# A nanobody against a tail assembly chaperone

The surface covered by this nanobody was a mostly helical face of a tail assembly chaperone, with a short loop at one edge and charged residues bordering its aromatic and aliphatic side chains. Every structure and outcome below was computed, and no binding was measured.

Target sequence, possibly one domain of the protein: MSSKSIEDRKAALFARTSTPVLLQSAATLEALSSPTADQRMVRAWTFDEIERRVGKITLDEEPEFERVYDETDSYLAALVALRPQLAK

Starting nanobody: QVQLQESGGGLVQAGDSLRLSCAASGRPSSSYGMGWFRQAPGKEREFVAASDYKTFYADSVKGRFTISRNNAKNTVYLQMNSLKPEDTAVYYCVAAFWWSLRHGDPTRPFMYWGQGTQVTVSS

Here is the predicted structure of the unmutated complex.
Amino acid sequence: MSSKSIEDRKAALFARTSTPVLLQSAATLEALSSPTADQRMVRAWTFDEIERRVGKITLDEEPEFERVYDETDSYLAALVALRPQLAK
Amino acid sequence: QVQLQESGGGLVQAGDSLRLSCAASGRPSSSYGMGWFRQAPGKEREFVAASDYKTFYADSVKGRFTISRNNAKNTVYLQMNSLKPEDTAVYYCVAAFWWSLRHGDPTRPFMYWGQGTQVTVSS
């Protein structure tokens, strides 16, 4: 199976998925304590897609991200703090 | 906090094999993956391999290098076969968010780096 086939499957998974729904899925996946291999794969793809839509955290943003992450133990909470449009 | 200690580097000849190890101390969360970057003299750090939801490799090492992980020991290994002089570099163990490590981008947040171990491959 080629790397292009993998990218096609990722795109199909997120086709027509709104960003609010995607964030809800990411929150559920982040909370898993013992994810299966498939759940880990979908979790990774979901976070990739969120990052694609909203951009990765830059060096200038890192201190605030780290502050929120340390307080919440949540990547998503820290991301939303830097990208408040994601809160709604 | 995570501290990373690499071992297993050294001087070998082209065609030889070498196995690097990296032990993590502290309590890494389930959100952290482990991987390897390397830096040859005068070059930027480059991605080598990551243990993420599956294993990922740079094109230049596919088929020759194998990453594996022992979660009970918080240890990651890099088996390097068919070594070439072009593989000469300082090899760094890295821990990072598991969903971000495989992208090969050393500027991502929450990247923890070991001190590096020298691998030198003579012809």

Numbering runs sequentially along each chain, not by an antibody scheme. The starting design engaged the target through its binding loops CDR2 and, above all, CDR3. It served as the first lead, and each trial edited the current lead and was compared with it.

## Trial 1: Y to F at position 53

The prediction placed this edit below the current lead. Binder Y53, in CDR2, had rested against target R40, M41, A44 and W45 and hydrogen-bonded to W45. The variant could not be placed reliably on the target. Phenylalanine keeps the ring but lacks the hydroxyl, which suggested that the polar group mattered.

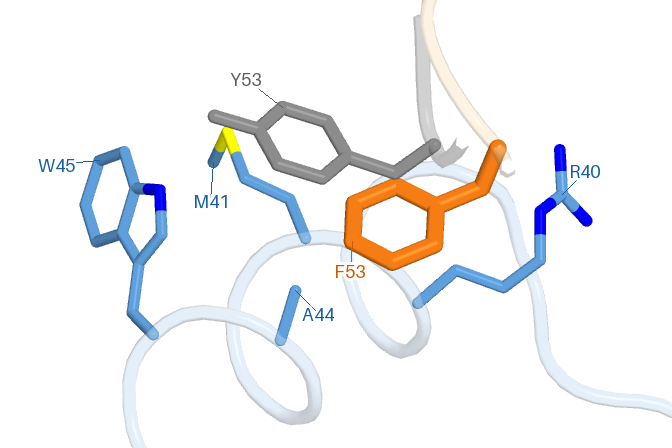
Y to F at position 53, laid onto the earlier pose near target R40, M41, A44 and W45, with the old side chain gray, the new one orange and the target blue. Dashes in these pictures mark polar contacts in a single prediction; only those that persist from model to model count as bonds in the text.

## Trial 2: W to Y at position 99

With this edit, the complex was predicted to form less readily. Binder W99, in CDR3, had lain against target A44, F47 and Y75, and no dependable pose remained. Tyrosine's smaller ring may have covered too little of this largely nonpolar patch.

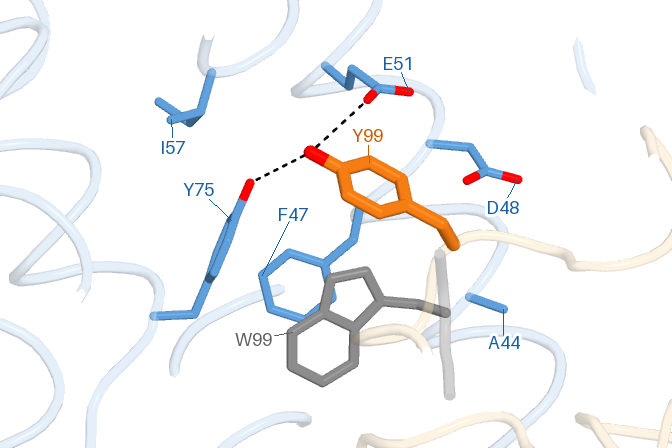
W to Y at position 99, near target A44, F47 and Y75.

## Trial 3: S to L at position 31, S to T at 100, T to N at 107, F to L at 110

Together, these edits probably improved binding, by prediction, and all were carried forward. In CDR1, binder S31 had lacked a steady contact, whereas L31 reached target R43 and Y69. In CDR3, L110 kept phenylalanine's contacts with target F65 and E66 and added both packing and a backbone hydrogen bond to E62. Position 100 still had no steady partner, and 107 still grazed target L59. The leucines were plausible contributors, but neither was isolated.

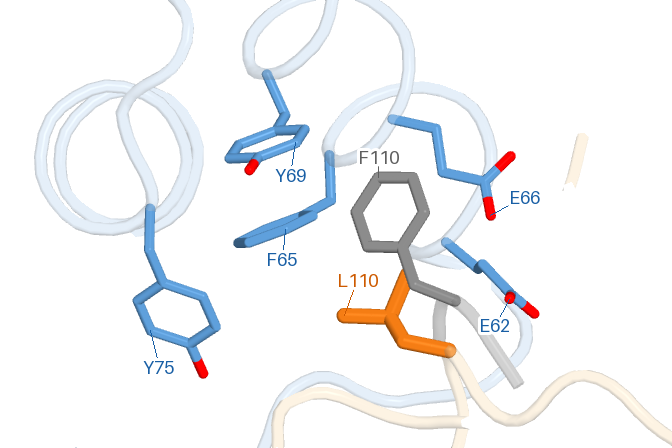
F to L at position 110, near target E62, F65 and E66.

## Trial 4: R to S at position 27, L to M at 31, Y to G at 53, Y to P at 112

Following these edits, predicted binding was greatly reduced, and the pose became uncertain. Binder R27 had formed a salt bridge with target D70, and binder Y112 a hydrogen bond with target E66; serine lacks the charge and proline the hydroxyl. Glycine removed the ring at 53, while methionine altered the side chain facing target R43 and Y69. Any of these could have contributed.

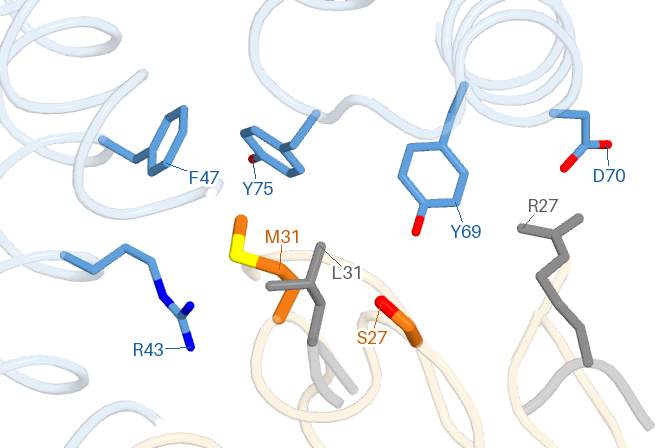
L to M at position 31 and R to S at 27, near target R43, Y69 and D70.

## Trial 5: Y to M at position 53

Swapping in methionine left a much weaker predicted binder, with no trustworthy placement. In the current lead, binder Y53 touched target R40, M41 and A44. A flexible, nonpolar chain apparently could not replace a flat ring with a polar tip.

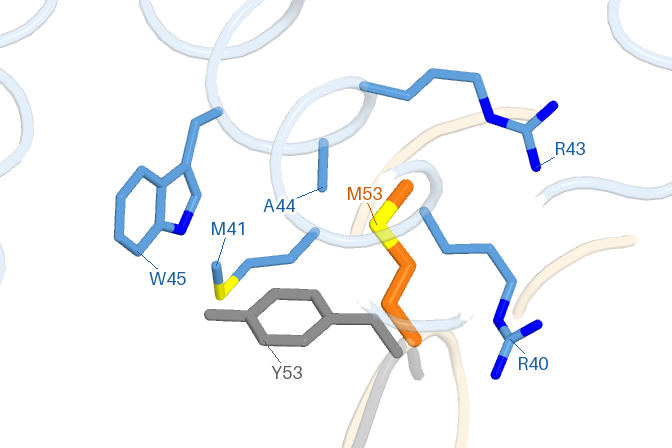
Y to M at position 53, laid onto the earlier pose near target R40, M41 and A44.

## Trial 6: F to E at position 97, R to Y at 108

The prediction put this pair far below the current lead and settled on no pose. Binder F97, in CDR3, had sat among target F65, Y69 and Y75, an aromatic pocket likely to disfavor a carboxylate. Binder R108 had formed a salt bridge with target E51, though close to the like-charged K56. Tyrosine removed both that attraction and that repulsion.

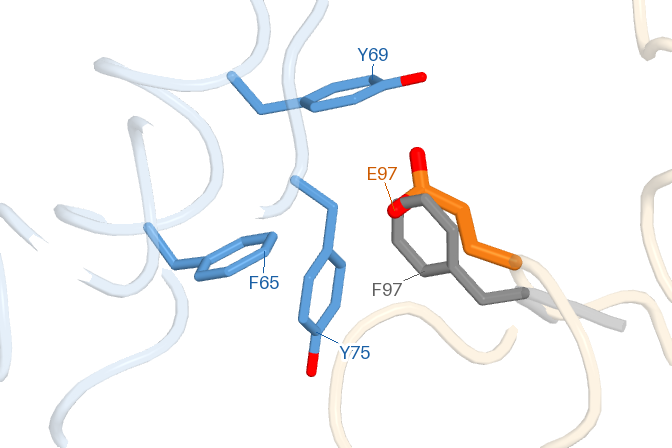
F to E at position 97, laid onto the earlier pose near target F65, Y69 and Y75.

## Trial 7: L to R at position 31, L to Y at 110

Upon these edits, the modelled complex formed far less readily, and its arrangement was unresolved. Arginine at binder position 31 may have been repelled by target R43, which leucine had touched. Tyrosine at 110 may have crowded target E62, F65 and E66.

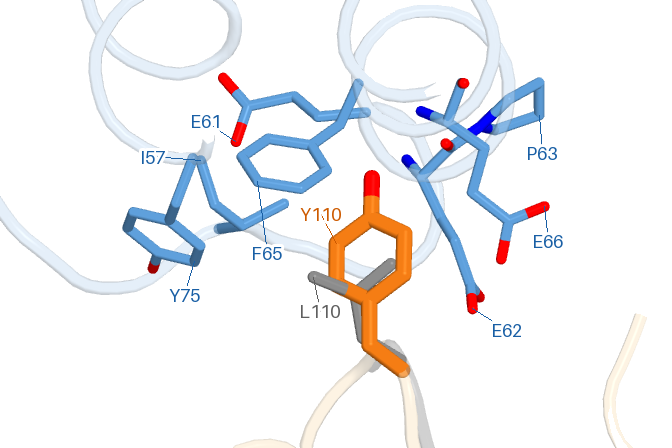
L to Y at position 110, laid onto the earlier pose near target E62, F65 and E66.

## Trial 8: P to A at position 109

This edit probably improved binding in the model and was kept. Alanine touched the same target residues as proline: I57 and T58 in the loop, then L59 and E62. Elsewhere, binder Y53 lost target A44, binder F97 lost target F65, and binder L110 lost target E66. The contacts did not explain the gain, although removing proline's ring may have relaxed the CDR3 backbone.

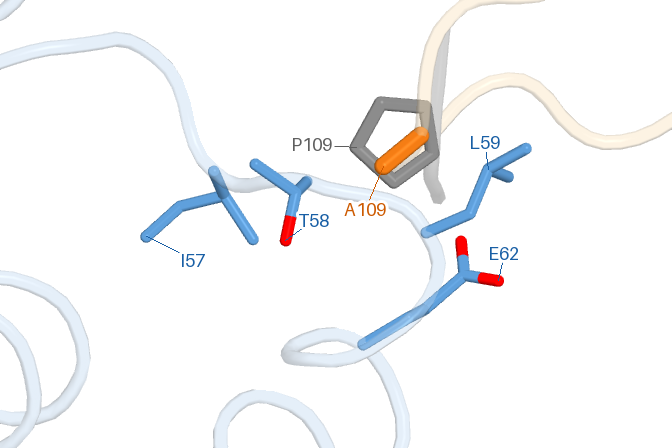
P to A at position 109, near target I57, T58, L59 and E62.

## Trial 9: W to L at position 98, L to Y at 110

After these edits, computed binding fell sharply and no reliable pose emerged. Binder W98 had spanned target R43, F47 and Y75, and leucine offered less surface and no ring to meet the arginine. Binder L110 had nestled among target I57, E62, F65 and Y75, where tyrosine may again have fitted poorly.

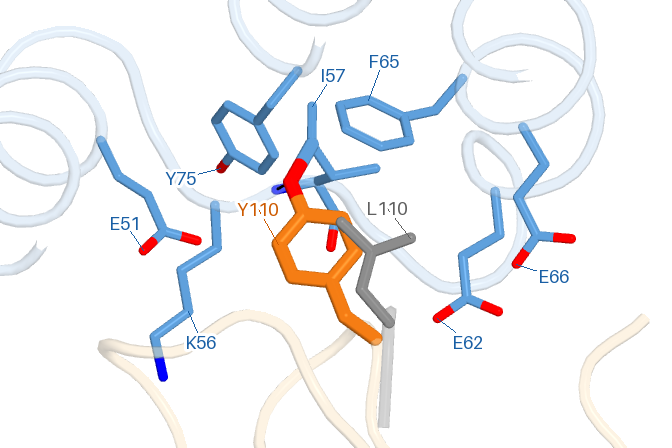
L to Y at position 110, near target I57, E62, F65 and Y75.

## Trial 10: R to H at position 27, F to V at 97, R to E at 108, A to Y at 109

Introducing these edits gave a far weaker predicted binder of uncertain placement. Binder R27 had formed salt bridges with target E66 and D70, which mostly neutral histidine would struggle to keep. Valine removed the ring facing target Y69 and Y75, and tyrosine added bulk against the target loop. Glutamate at 108 might have suited target K56, but it also risked repulsion from E51.

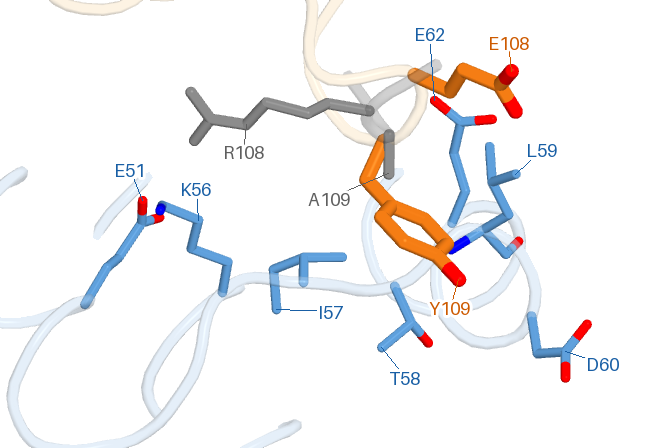
A to Y at position 109 and R to E at 108, laid onto the earlier pose near target E51, K56, I57 and L59.

## Trial 11: W to Y at position 98, N to Y at 107, A to K at 109, L to M at 110

The calculation ranked this set far below the current lead. Binder Y98 met target A44, F47 and D48 instead of R43, F47 and Y75. Binder Y107 no longer brushed target L59, and K109 left the target loop, merely grazing E62. Binder M110 touched target F65, E66, Y69 and Y75 but lacked the backbone hydrogen bond to E62.

Elsewhere, binder Y112 lost its hydrogen bond to target E66, and binder Y53 regained target A44. Target R40 gained a backbone hydrogen bond with binder S30, but also a like-charged neighbor in binder R69. The rearranged contacts apparently did not repay the losses.

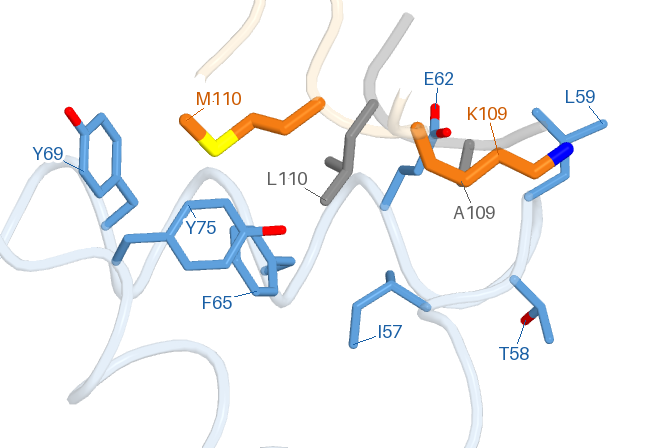
L to M at position 110 and A to K at 109, near target I57, L59, E62 and F65.

## Trial 12: Y to I at position 53, R to K at 108, L to W at 110, Y to E at 112

With these edits, the complex was expected to form much less readily, and no pose was convincing. Isoleucine removed the ring against target R40 and M41, tryptophan may have overfilled leucine's site, and lysine kept a positive charge beside target K56. Glutamate put a negative charge where binder Y112 had hydrogen-bonded to the acidic target E66.

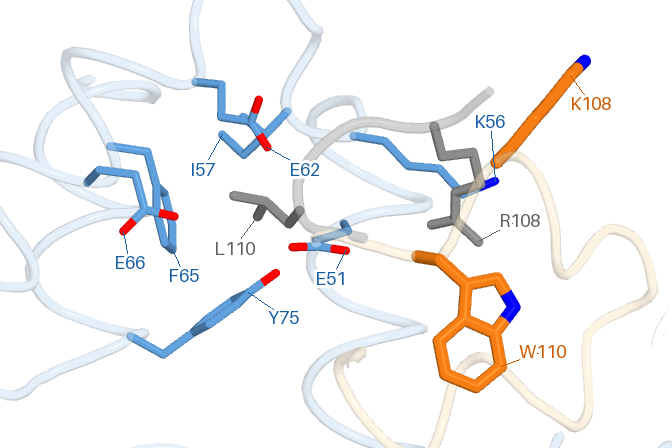
L to W at position 110 and R to K at 108, laid onto the earlier pose near target K56, I57, E62 and F65.

## Trial 13: T to P at position 55, M to Q at 111

This pair probably improved binding, as modelled, and both edits were retained. Binder position 55, in CDR2, had no steady contact before or after, and 111, in CDR3, only skimmed target E62 in either form. However, binder Y53 recovered target A44, binder F97 recovered target F65, and binder D105 formed a salt bridge with target K56. The benefit seemed indirect, perhaps through loop shape.

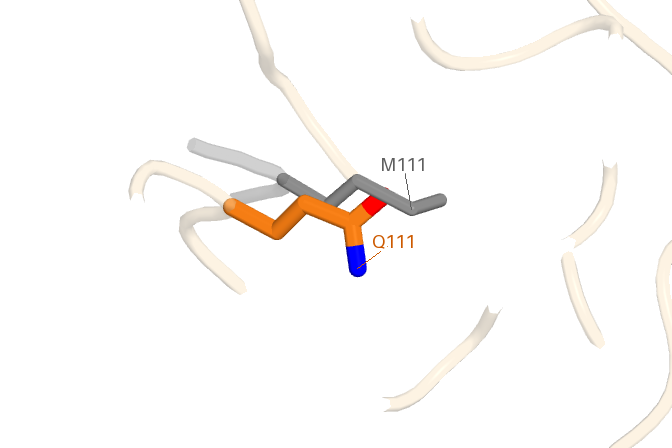
M to Q at position 111, with no target residue close enough to be drawn.

## Trial 14: L to W at position 31, F to V at 97, D to S at 105, N to W at 107

Following these edits, predicted binding dropped steeply and the binder had no settled position. Serine could not keep the salt bridge to target K56, and valine likely underfilled the aromatic pocket. Bulky tryptophans replaced binder L31, by then resting on target E30, and binder N107, which had no steady partner.

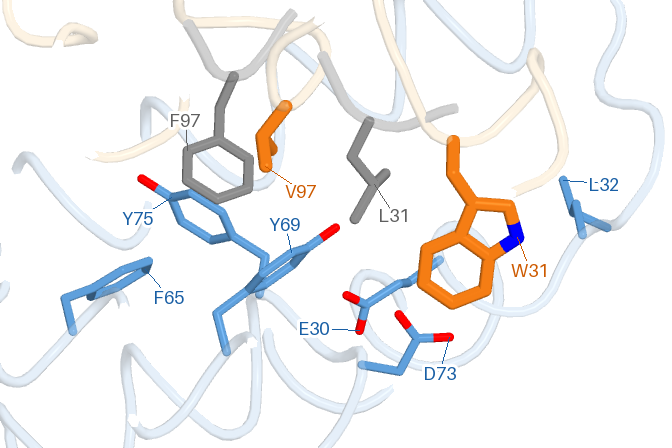
L to W at position 31 and F to V at 97, near target E30, F65, Y69 and Y75.

## Trial 15: Y to F at position 53, L to F at 110

Swapping in both phenylalanines left a much weaker predicted binder without a credible pose. Binder L110 had touched target I57, E62, F65 and E66, with a backbone hydrogen bond to E62. Both edits reversed direction from the tyrosine and leucine of the current lead, but F53 had already cost predicted binding alone, so the share due to F110 was unclear.

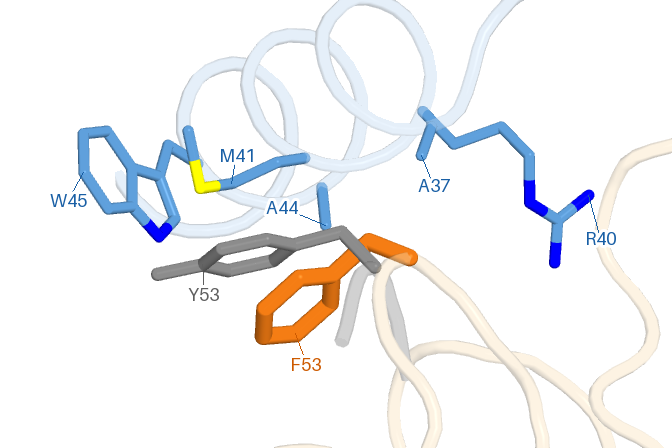
Y to F at position 53, near target R40, M41, A44 and W45.

## Trial 16: F to K at position 97, L to N at 110

The prediction placed this pair far below the current lead, with no dependable arrangement. Lysine brought charge to the pocket of target F65, Y69 and Y75, and asparagine brought an amide against target I57 and F65. Both probably paid for shedding water without restoring the nonpolar packing.

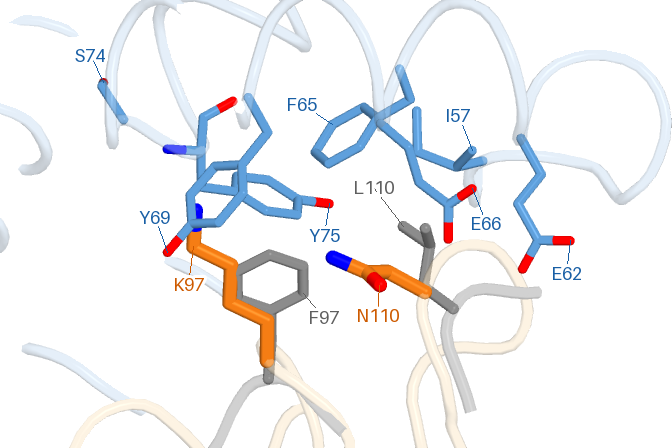
L to N at position 110 and F to K at 97, laid onto the earlier pose near target I57, F65, Y69 and Y75.

## Trial 17: F to W at position 97

Upon this edit, the computed complex formed far less readily. Tryptophan kept phenylalanine's contacts with target Y69 and Y75 but lost F65, suggesting that the larger ring seated differently. The lost contact was probably not the whole explanation, since it had also disappeared in trial 8.

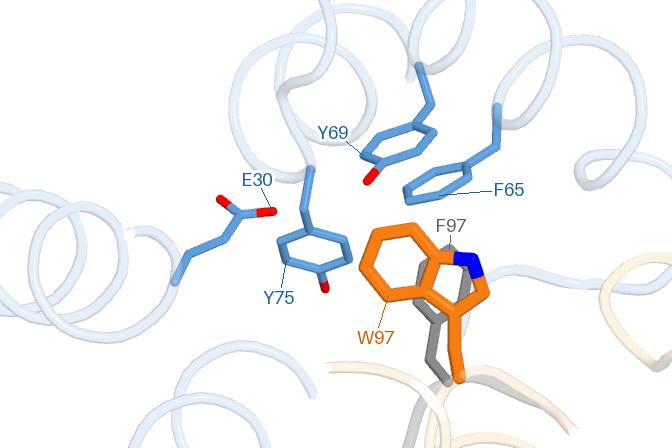
F to W at position 97, near target F65, Y69 and Y75.

## Trial 18: D to N at position 52, F to W at 97, W to F at 99, Y to I at 112

These edits probably impaired binding severely, according to the model, which found no firm pose. Binder W97 had already been costly alone. Phenylalanine shrank the ring against target A44, F47 and Y75, and isoleucine lacked tyrosine's hydroxyl for target E66. Binder D52, in CDR2, had only brushed target A44.

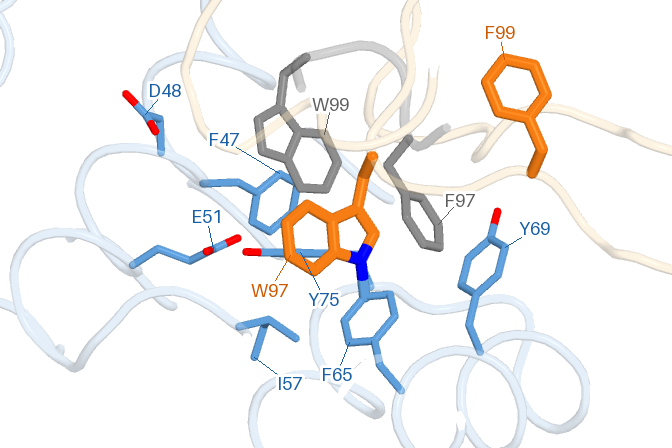
F to W at position 97 and W to F at 99, near target F47, F65, Y69 and Y75.

## Trial 19: F to Y at position 97

Following this edit, predicted binding was greatly reduced. Like tryptophan, tyrosine retained target Y69 and Y75 but lost F65. Even an added hydroxyl seemed too much bulk or polarity for this pocket.

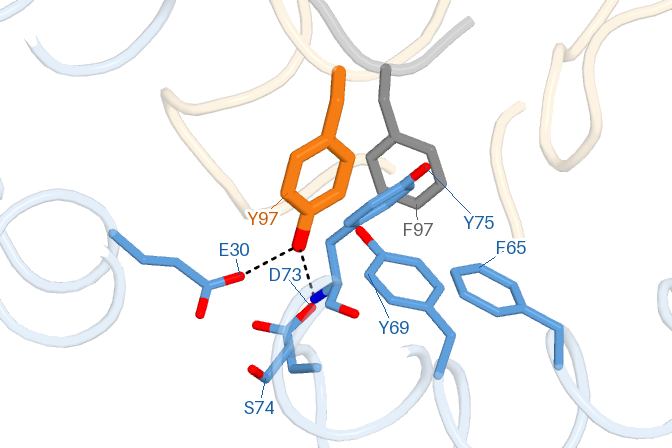
F to Y at position 97, near target F65, Y69 and Y75.

## What this target wants from a binder

The best design came from trial 13 and combined the edits of trials 3, 8 and 13. Its predicted binding was far better than the starting design's, although confidence in its interface was only moderate.

Final nanobody: QVQLQESGGGLVQAGDSLRLSCAASGRPSSLYGMGWFRQAPGKEREFVAASDYKPFYADSVKGRFTISRNNAKNTVYLQMNSLKPEDTAVYYCVAAFWWTLRHGDPNRALQYWGQGTQVTVSS

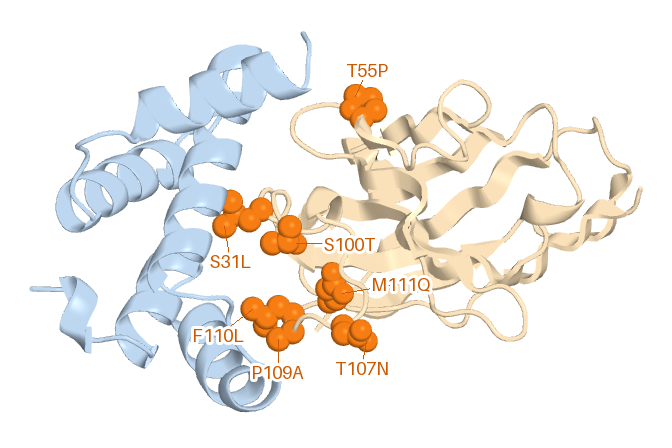
The final complex, with the target pale blue, the binder pale orange and the side chains that differ from the start as orange spheres.

The predictions favored a specific aromatic core on the binder: Y53 against target R40, M41 and A44; F97 among target F65, Y69 and Y75; and W99 against target A44, F47 and Y75. Even close aromatic substitutes fared worse at each. Binder W98 lay against target R43, A44 and F47, but was never edited alone.

Beside the target loop, the predictions preferred alanine to proline at binder position 109. Leucine at 110, with its backbone hydrogen bond to target E62, and leucine at 31 belonged to the best design, though their support came only from combined edits.

Polar contacts ringed this core. Binder R27, R102, D105 and R108 formed salt bridges with target D70, D48, K56 and E51, respectively, while binder S29, H103 and Y112 hydrogen-bonded to target Y69, D48 and E66. None was tested individually.

Overall, the predictions argued against changing the rings at binder positions 53, 97 and 99 and, less conclusively, against charge at 97, bulk at 109 and large or polar side chains at 110. They favored keeping the core intact and making modest changes around it.